A lysine with an arginine right beside it, in a loop near the end of the chain, is the landmark of this site on a DUF2000 domain-containing protein from Actinomycetes.

Target sequence: MPMHQSIQRSEVTPVRVVLTVKTGLPLVHAVNAATVLGASVGAAASLPLGPAGNDASGTRYPGIVTTPVPILHAPAEELTSLFRTANSDDELTVLCLTETARQARTYDDYLTTLATTNAADSNIIGLVIAGPRSKVTKLTKRLPLLGTT

The starting minibinder, 81 residues long: IEETLRELERVDLEHAGYLVDRLIEEFIEEYKGQMDLPEVSDYADDIAELQEELANGEVTQAEYARNVINAMNIFRWIMSQ

This is the structural model for those sequences.
Amino acid sequence: MPMHQSIQRSEVTPVRVVLTVKTGLPLVHAVNAATVLGASVGAAASLPLGPAGNDASGTRYPGIVTTPVPILHAPAEELTSLFRTANSDDELTVLCLTETARQARTYDDYLTTLATTNAADSNIIGLVIAGPRSKVTKLTKRLPLLGTT
Amino acid sequence: IEETLRELERVDLEHAGYLVDRLIEEFIEEYKGQMDLPEVSDYADDIAELQEELANGEVTQAEYARNVINAMNIFRWIMSQ
Repeated sequence: MPMHQSIQRSEVTPVRVVLTVKTGLPLVHAVNAATVLGASVGAAASLPLGPAGNDASGTRYPGIVTTPVPILHAPAEELTSLFRTANSDDELTVLCLTETARQARTYDDYLTTLATTNAADSNIIGLVIAGPRSKVTKLTKRLPLLGTT
Repeated sequence: IEETLRELERVDLEHAGYLVDRLIEEFIEEYKGQMDLPEVSDYADDIAELQEELANGEVTQAEYARNVINAMNIFRWIMSQ
């Protein structure tokens, strides 16, 4: 009774997800940042997969994520400021990739180096924010879409 | 909308007010029957906020134009998905 009646899945508010990379990253680094952060936010925010489909020949294609994820870009100072603002909000899922994390050989090495890095010296190269649509939109609406100036 | 955005890539944004006005008019005309959609109503609210910032002297004409362009690019990308 309580669990079935207390969960109304038809009333789940859609999550807005926005991913931002550092302006001017080499292509390989931007693709890697988006891939790592996309996988991380998919897990952390439980982003839904769509159903499988078939093409006209009957070939089946497994489902993929249904949430649009626009990719924006911003300079380093703006990424750091956005992270601090978003990370302080308990309604948001906020994940970031630092240059430290990208370069680390193991996750333990990443954590060791991070523990000796001041916040002012963090080198954030990518950031993903997921949460209520209007909150996420308000935080990110002034940033350019990747591929535009 | 897309043609106006492309024209905005080629002009001095400090003097682009007529194109920004046209972009907003195109948005209103295209989405007037869809204002109940949350994405559309959020963008309409965003435009109103950006217009207030300009009217209050909080941004220059070039900054205003850039902000409208960035918001429209994101909005149109989302709506195309």

That pair is the target's K141 and R142. Together with its R16 and R133, they face acidic side chains on binder helix 3, while binder helix 4 covers a more hydrophobic patch around target P70 and L145. All structures and outcomes here are computed predictions about the interface, not measurements. Each variant is built from and compared with the template, the best design so far.

Q: Would D46T+E49G+E53S disrupt binding to the target?

A: Yes, predicted binding is weaker. Binder D46 and E49 lose their salt bridges to target K141, and E53 loses its bridge to target R142. Of the replacements, only T46 keeps a steady contact. Lost charge pairing probably outweighs a new bridge from binder E39 to target R133.

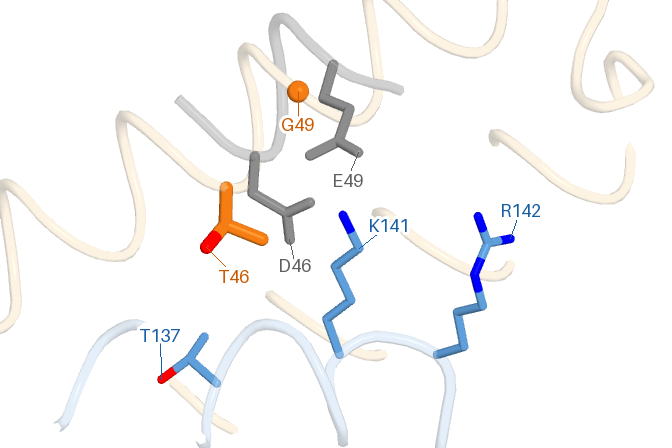
D46T and E49G beside target T137, K141 and R142, with old side chains gray, new ones orange and target residues blue. Only one of the repeated predictions is pictured each time, with dashes for its possible hydrogen bonds; the description keeps to bonds found in a majority of the models.

Q: Is binding to the target worse or better with E49R+N67H+I78P?

A: Far worse, by prediction, with no reliable placement of the binder. R49 puts a positive charge where glutamate paired with target K141, and proline may distort helix 4 where I78 rested against target P70. The three effects cannot be separated here.

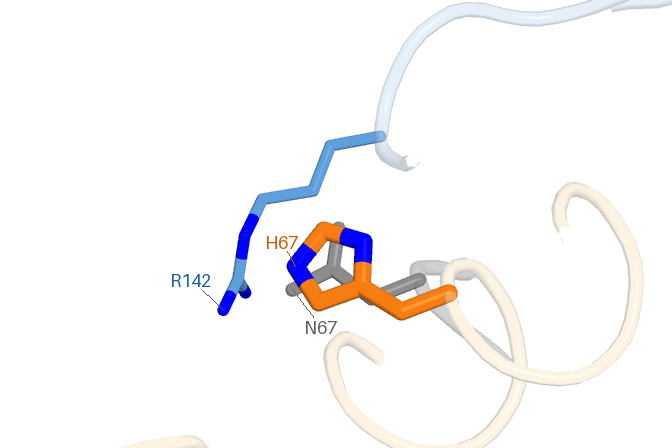
N67H beside target R142.

Q: Pick the right word for the D42R+E53R variant's binding: stronger or weaker?

A: Much weaker in the model, which finds no convincing bound arrangement. Both acids formed salt bridges with target arginines, D42 with R133 and E53 with R142. Reversing their charges plausibly turns attraction into repulsion.

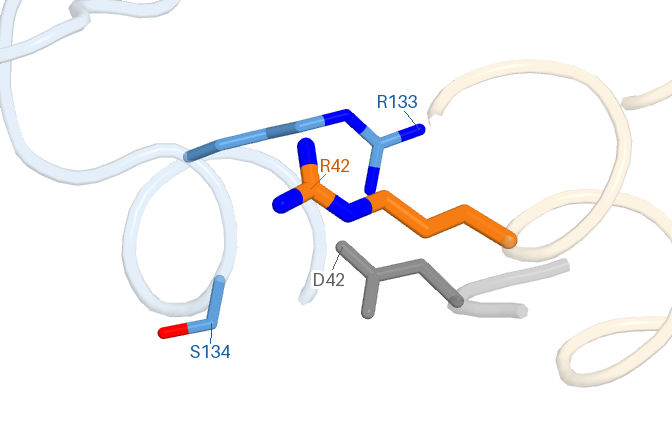
D42R beside target R133 and S134.

Q: Rate P38K+E49W+E53Y as positive, negative, or null for affinity.

A: Strongly negative, the prediction suggests, and the binder's position becomes uncertain. Aromatic rings cannot reproduce the salt bridges to target K141 and R142, and lysine adds positive charge where the binder's backbone hydrogen-bonded to target R133.

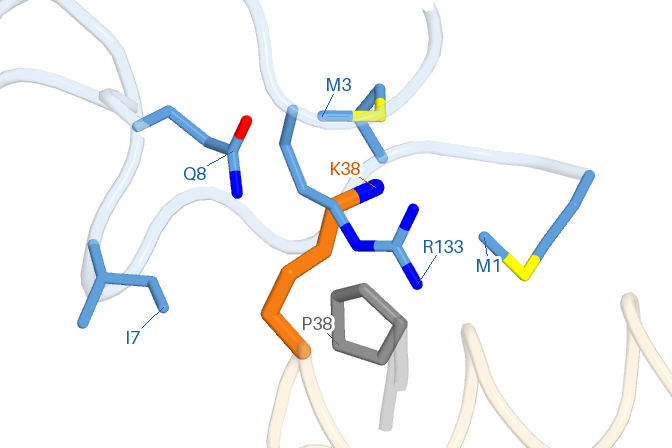
P38K with target M1, M3, I7, Q8 and R133.

Q: Which direction does binding move with E39K+N70E?

A: Sharply downward, as modelled. K39 loses the salt bridge to target R16. E70 still lies against target L143 and P144 but lacks asparagine's hydrogen bond to the R142 backbone. The binder shifts, and its D46 leaves target K141 for R16 and R133, suggesting that one or both original residues help hold it in register.

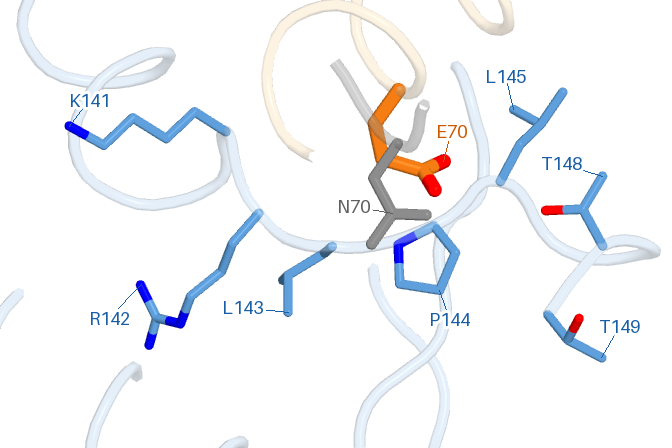
N70E beside the target loop from K141 to L145.

Q: When you have a moment, how does D46E+N73Y compare with the template in affinity?

A: It is predicted to fall far short. Y73 keeps the contact with target L145 and adds T148, but E46 meets target T137 and no longer pairs with K141. The charge is unchanged, so side-chain length may matter at binder position 46, though tyrosine could share the blame.

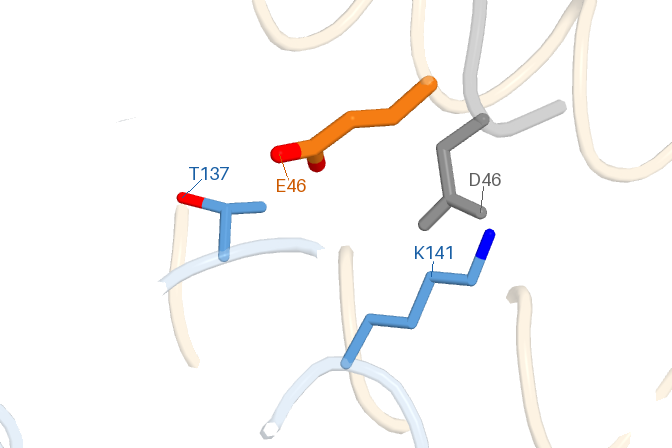
D46E beside target T137 and K141.

Q: Would P38L+E53T+R66K disrupt binding to the target?

A: Yes, binding is expected to weaken. L38 gains contacts with target Q8 and S10, and K66 hydrogen-bonds to the backbone of target T149. However, T53 only grazes target R142, and the gains apparently fail to repay that lost salt bridge.

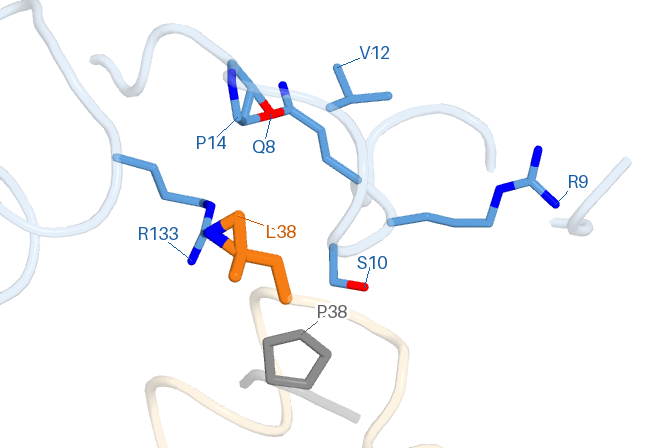
P38L with target Q8, S10 and R133.

Q: Is binding to the target worse or better with N67H?

A: Neither; predicted binding is about the same, and the template stays. Histidine leans against target R142 much as asparagine does. This tolerance suggests that E49R, I78P or both drove the earlier loss with E49R+N67H+I78P.

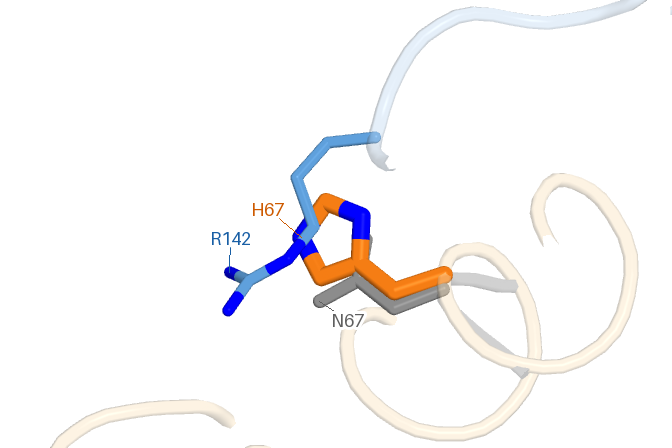
N67H next to target R142.

Q: Pick the right word for the P38L+E53K+I78K variant's binding: stronger or weaker?

A: Much weaker by prediction, with no dependable docking geometry. K53 reverses the charge facing target R142, and K78 replaces a hydrophobic contact with target P70. Both lysines seem poorly suited to an already positive site.

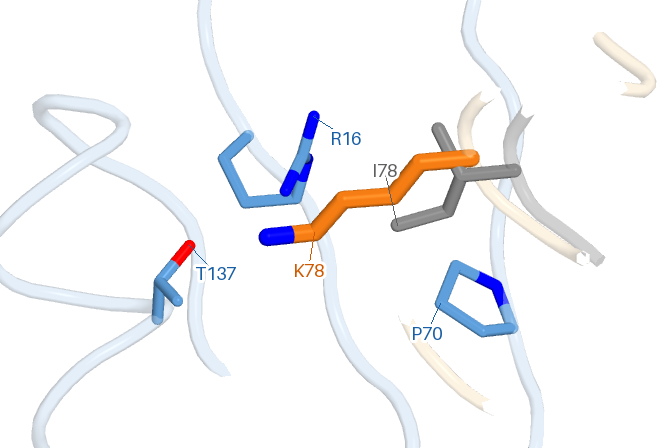
I78K near target R16, P70 and T137, with the variant laid onto the template's pose.

Q: Rate L37V+I74T as positive, negative, or null for affinity.

A: Positive, according to the model, and this variant becomes the template. Binder position 37 has no steady target contact before or after. I74 touched target L72 and K141, whereas T74 sits against P70, and binder A71 gains a backbone-to-backbone hydrogen bond with target K141. The smaller threonine may let the backbones approach, although neither substitution is tested alone.

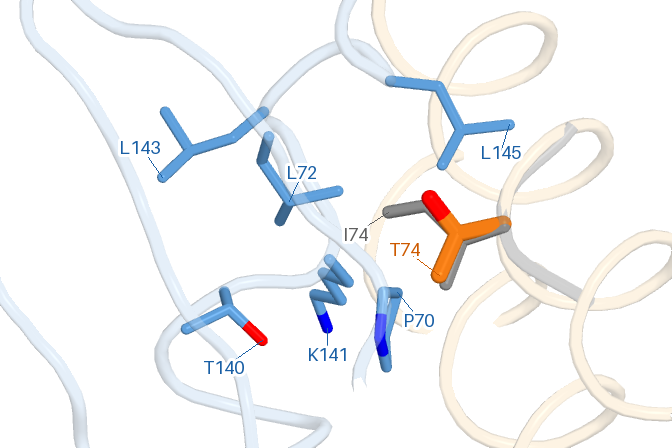
I74T among target P70, L72 and K141.

Q: Which direction does binding move with D42Q?

A: Upward in the prediction, so Q42 is carried forward. Aspartate formed a salt bridge with target R133 and a hydrogen bond with S134. Glutamine gives these up and lies along target R133, S134 and T137. Its longer, neutral side chain appears to fit this helical surface well enough to outweigh the lost charge.

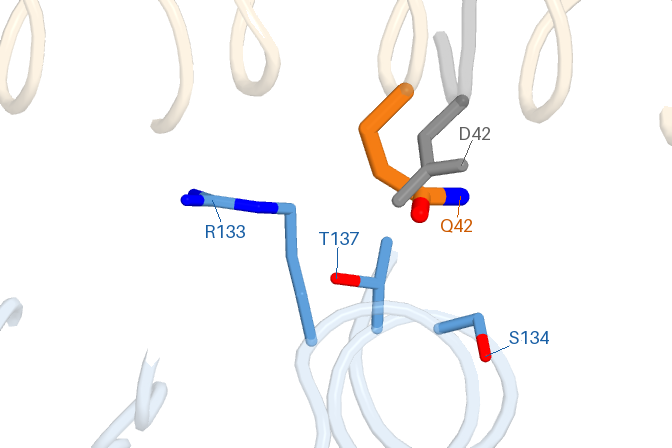
D42Q beside target R133, S134 and T137.

Q: I would like to know how E39D+L50F+N73R compares with the template in affinity.

A: It is predicted to outperform the template, and replaces it. D39 keeps the salt bridge to target R16 but drops one to R133. F50 covers target K141 and R142 as leucine did, perhaps offering their long side chains a broader surface. R73 contacts target T148 instead of L145. The gain belongs to the three as a set.

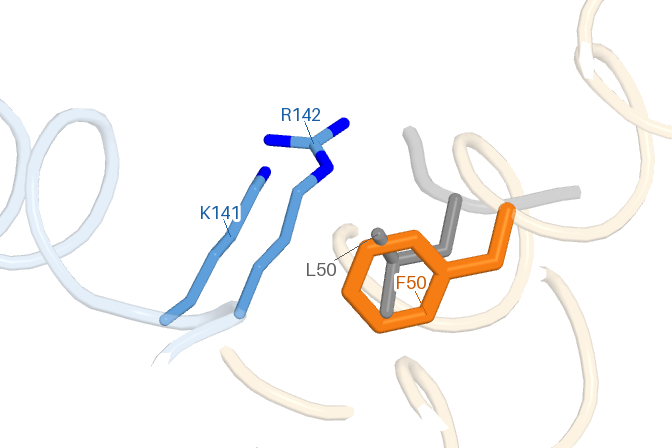
L50F beside target K141 and R142.

Q: Would E49G+A71E disrupt binding to the target?

A: Yes, severely in the model. In this template, binder E49 bridges to both target K141 and R142, and glycine reaches neither. E71 still touches target K141 but loses alanine's backbone hydrogen bond, possibly because a larger side chain holds the chains apart.

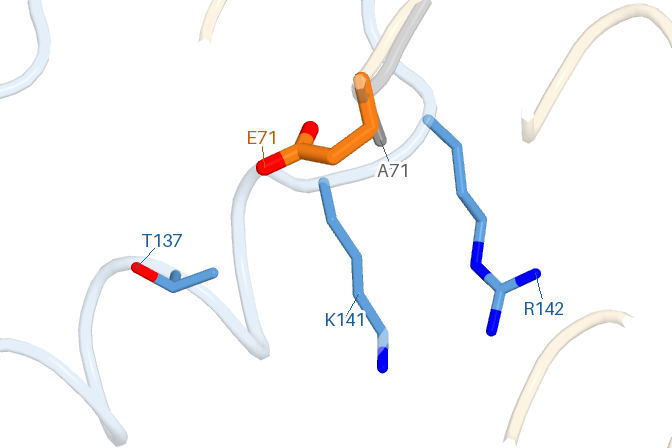
A71E beside target T137, K141 and R142.

Q: Is binding to the target worse or better with D46S+E49D?

A: Worse, as computed. S46 touches target K141 without a salt bridge, and the shorter D49 pairs with K141 but no longer with R142. Both charge and reach seem to count opposite this loop.

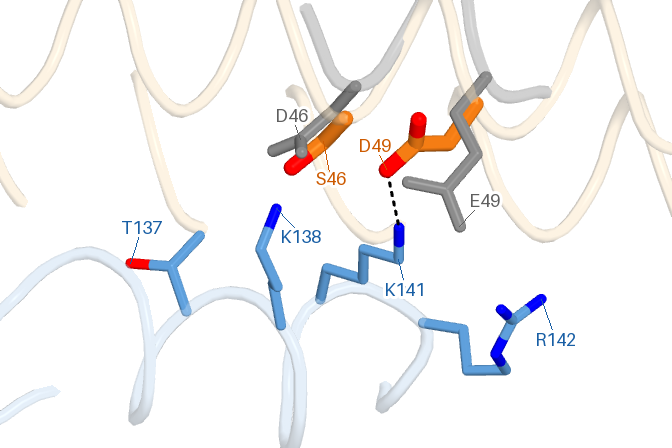
D46S and E49D with target T137, K138, K141 and R142.

Q: Pick the right word for the P38G+Q42N+I78T variant's binding: stronger or weaker?

A: Much weaker, the model indicates. G38 and N42 both hydrogen-bond to target R133, but proline's close fit with R133 and glutamine's with target T137 disappear. T78 leaves target P70 and only brushes R16. All three side chains shrink, so lost packing is a likely cause.

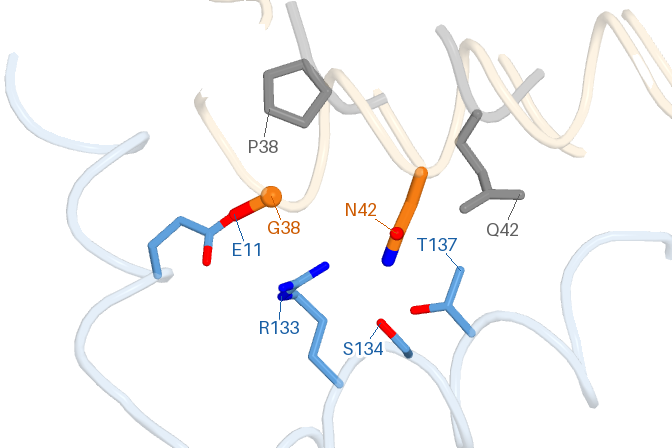
Q42N and P38G with target E11, R133, S134 and T137.

Q: Rate N70W+T74Y as positive, negative, or null for affinity.

A: Strongly negative by prediction, and no trustworthy complex emerges. N70 hydrogen-bonded to the backbone of target R142, and T74 nestled against target P70. Large rings probably overcrowd this closely fitted stretch of helix 4.

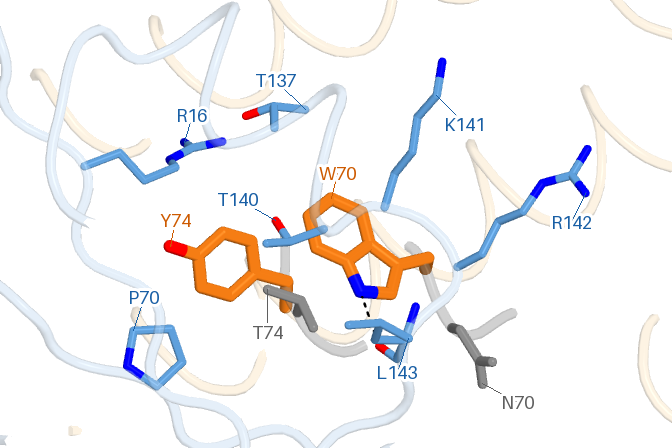
N70W and T74Y with target P70, K141, R142 and L143.

The best design carries L37V+E39D+D42Q+L50F+N73R+I74T. It is predicted to bind far better than the start, and its interface is modelled with confidence.

Final sequence: IEETLRELERVDLEHAGYLVDRLIEEFIEEYKGQMDVPDVSQYADDIAEFQEELANGEVTQAEYARNVINAMRTFRWIMSQ

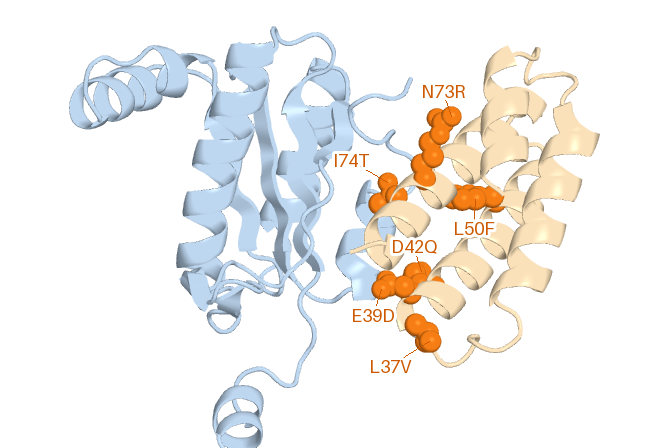
The whole final complex, with the target pale blue, the binder pale orange and side chains that differ from the start as orange spheres.

On binder helix 3, the predictions favor acids matched in length to their partners: D39 for target R16, D46 for K141, E49 for both K141 and R142, and E53 for R142. Binder position 42 is the exception, preferring neutral glutamine against target R133 and T137. The binder's P38 and F50 supply nonpolar contact alongside these polar ones.

On binder helix 4, they favor compact residues at the target's loop: N70 and A71 for hydrogen bonds to its backbone, with a small T74 nearby. Hydrophobic W77 and I78 cover the patch around target P70, though W77 is never varied. Binder position 67 tolerates histidine, and R73 is accommodated near target T148.

Most of this evidence comes from combined substitutions, but the predictions consistently disfavor positive charges facing the target's basic residues, loss of the acids opposite K141 and R142, bulky side chains at binder positions 70, 71 and 74, and proline or polar replacements for binder I78.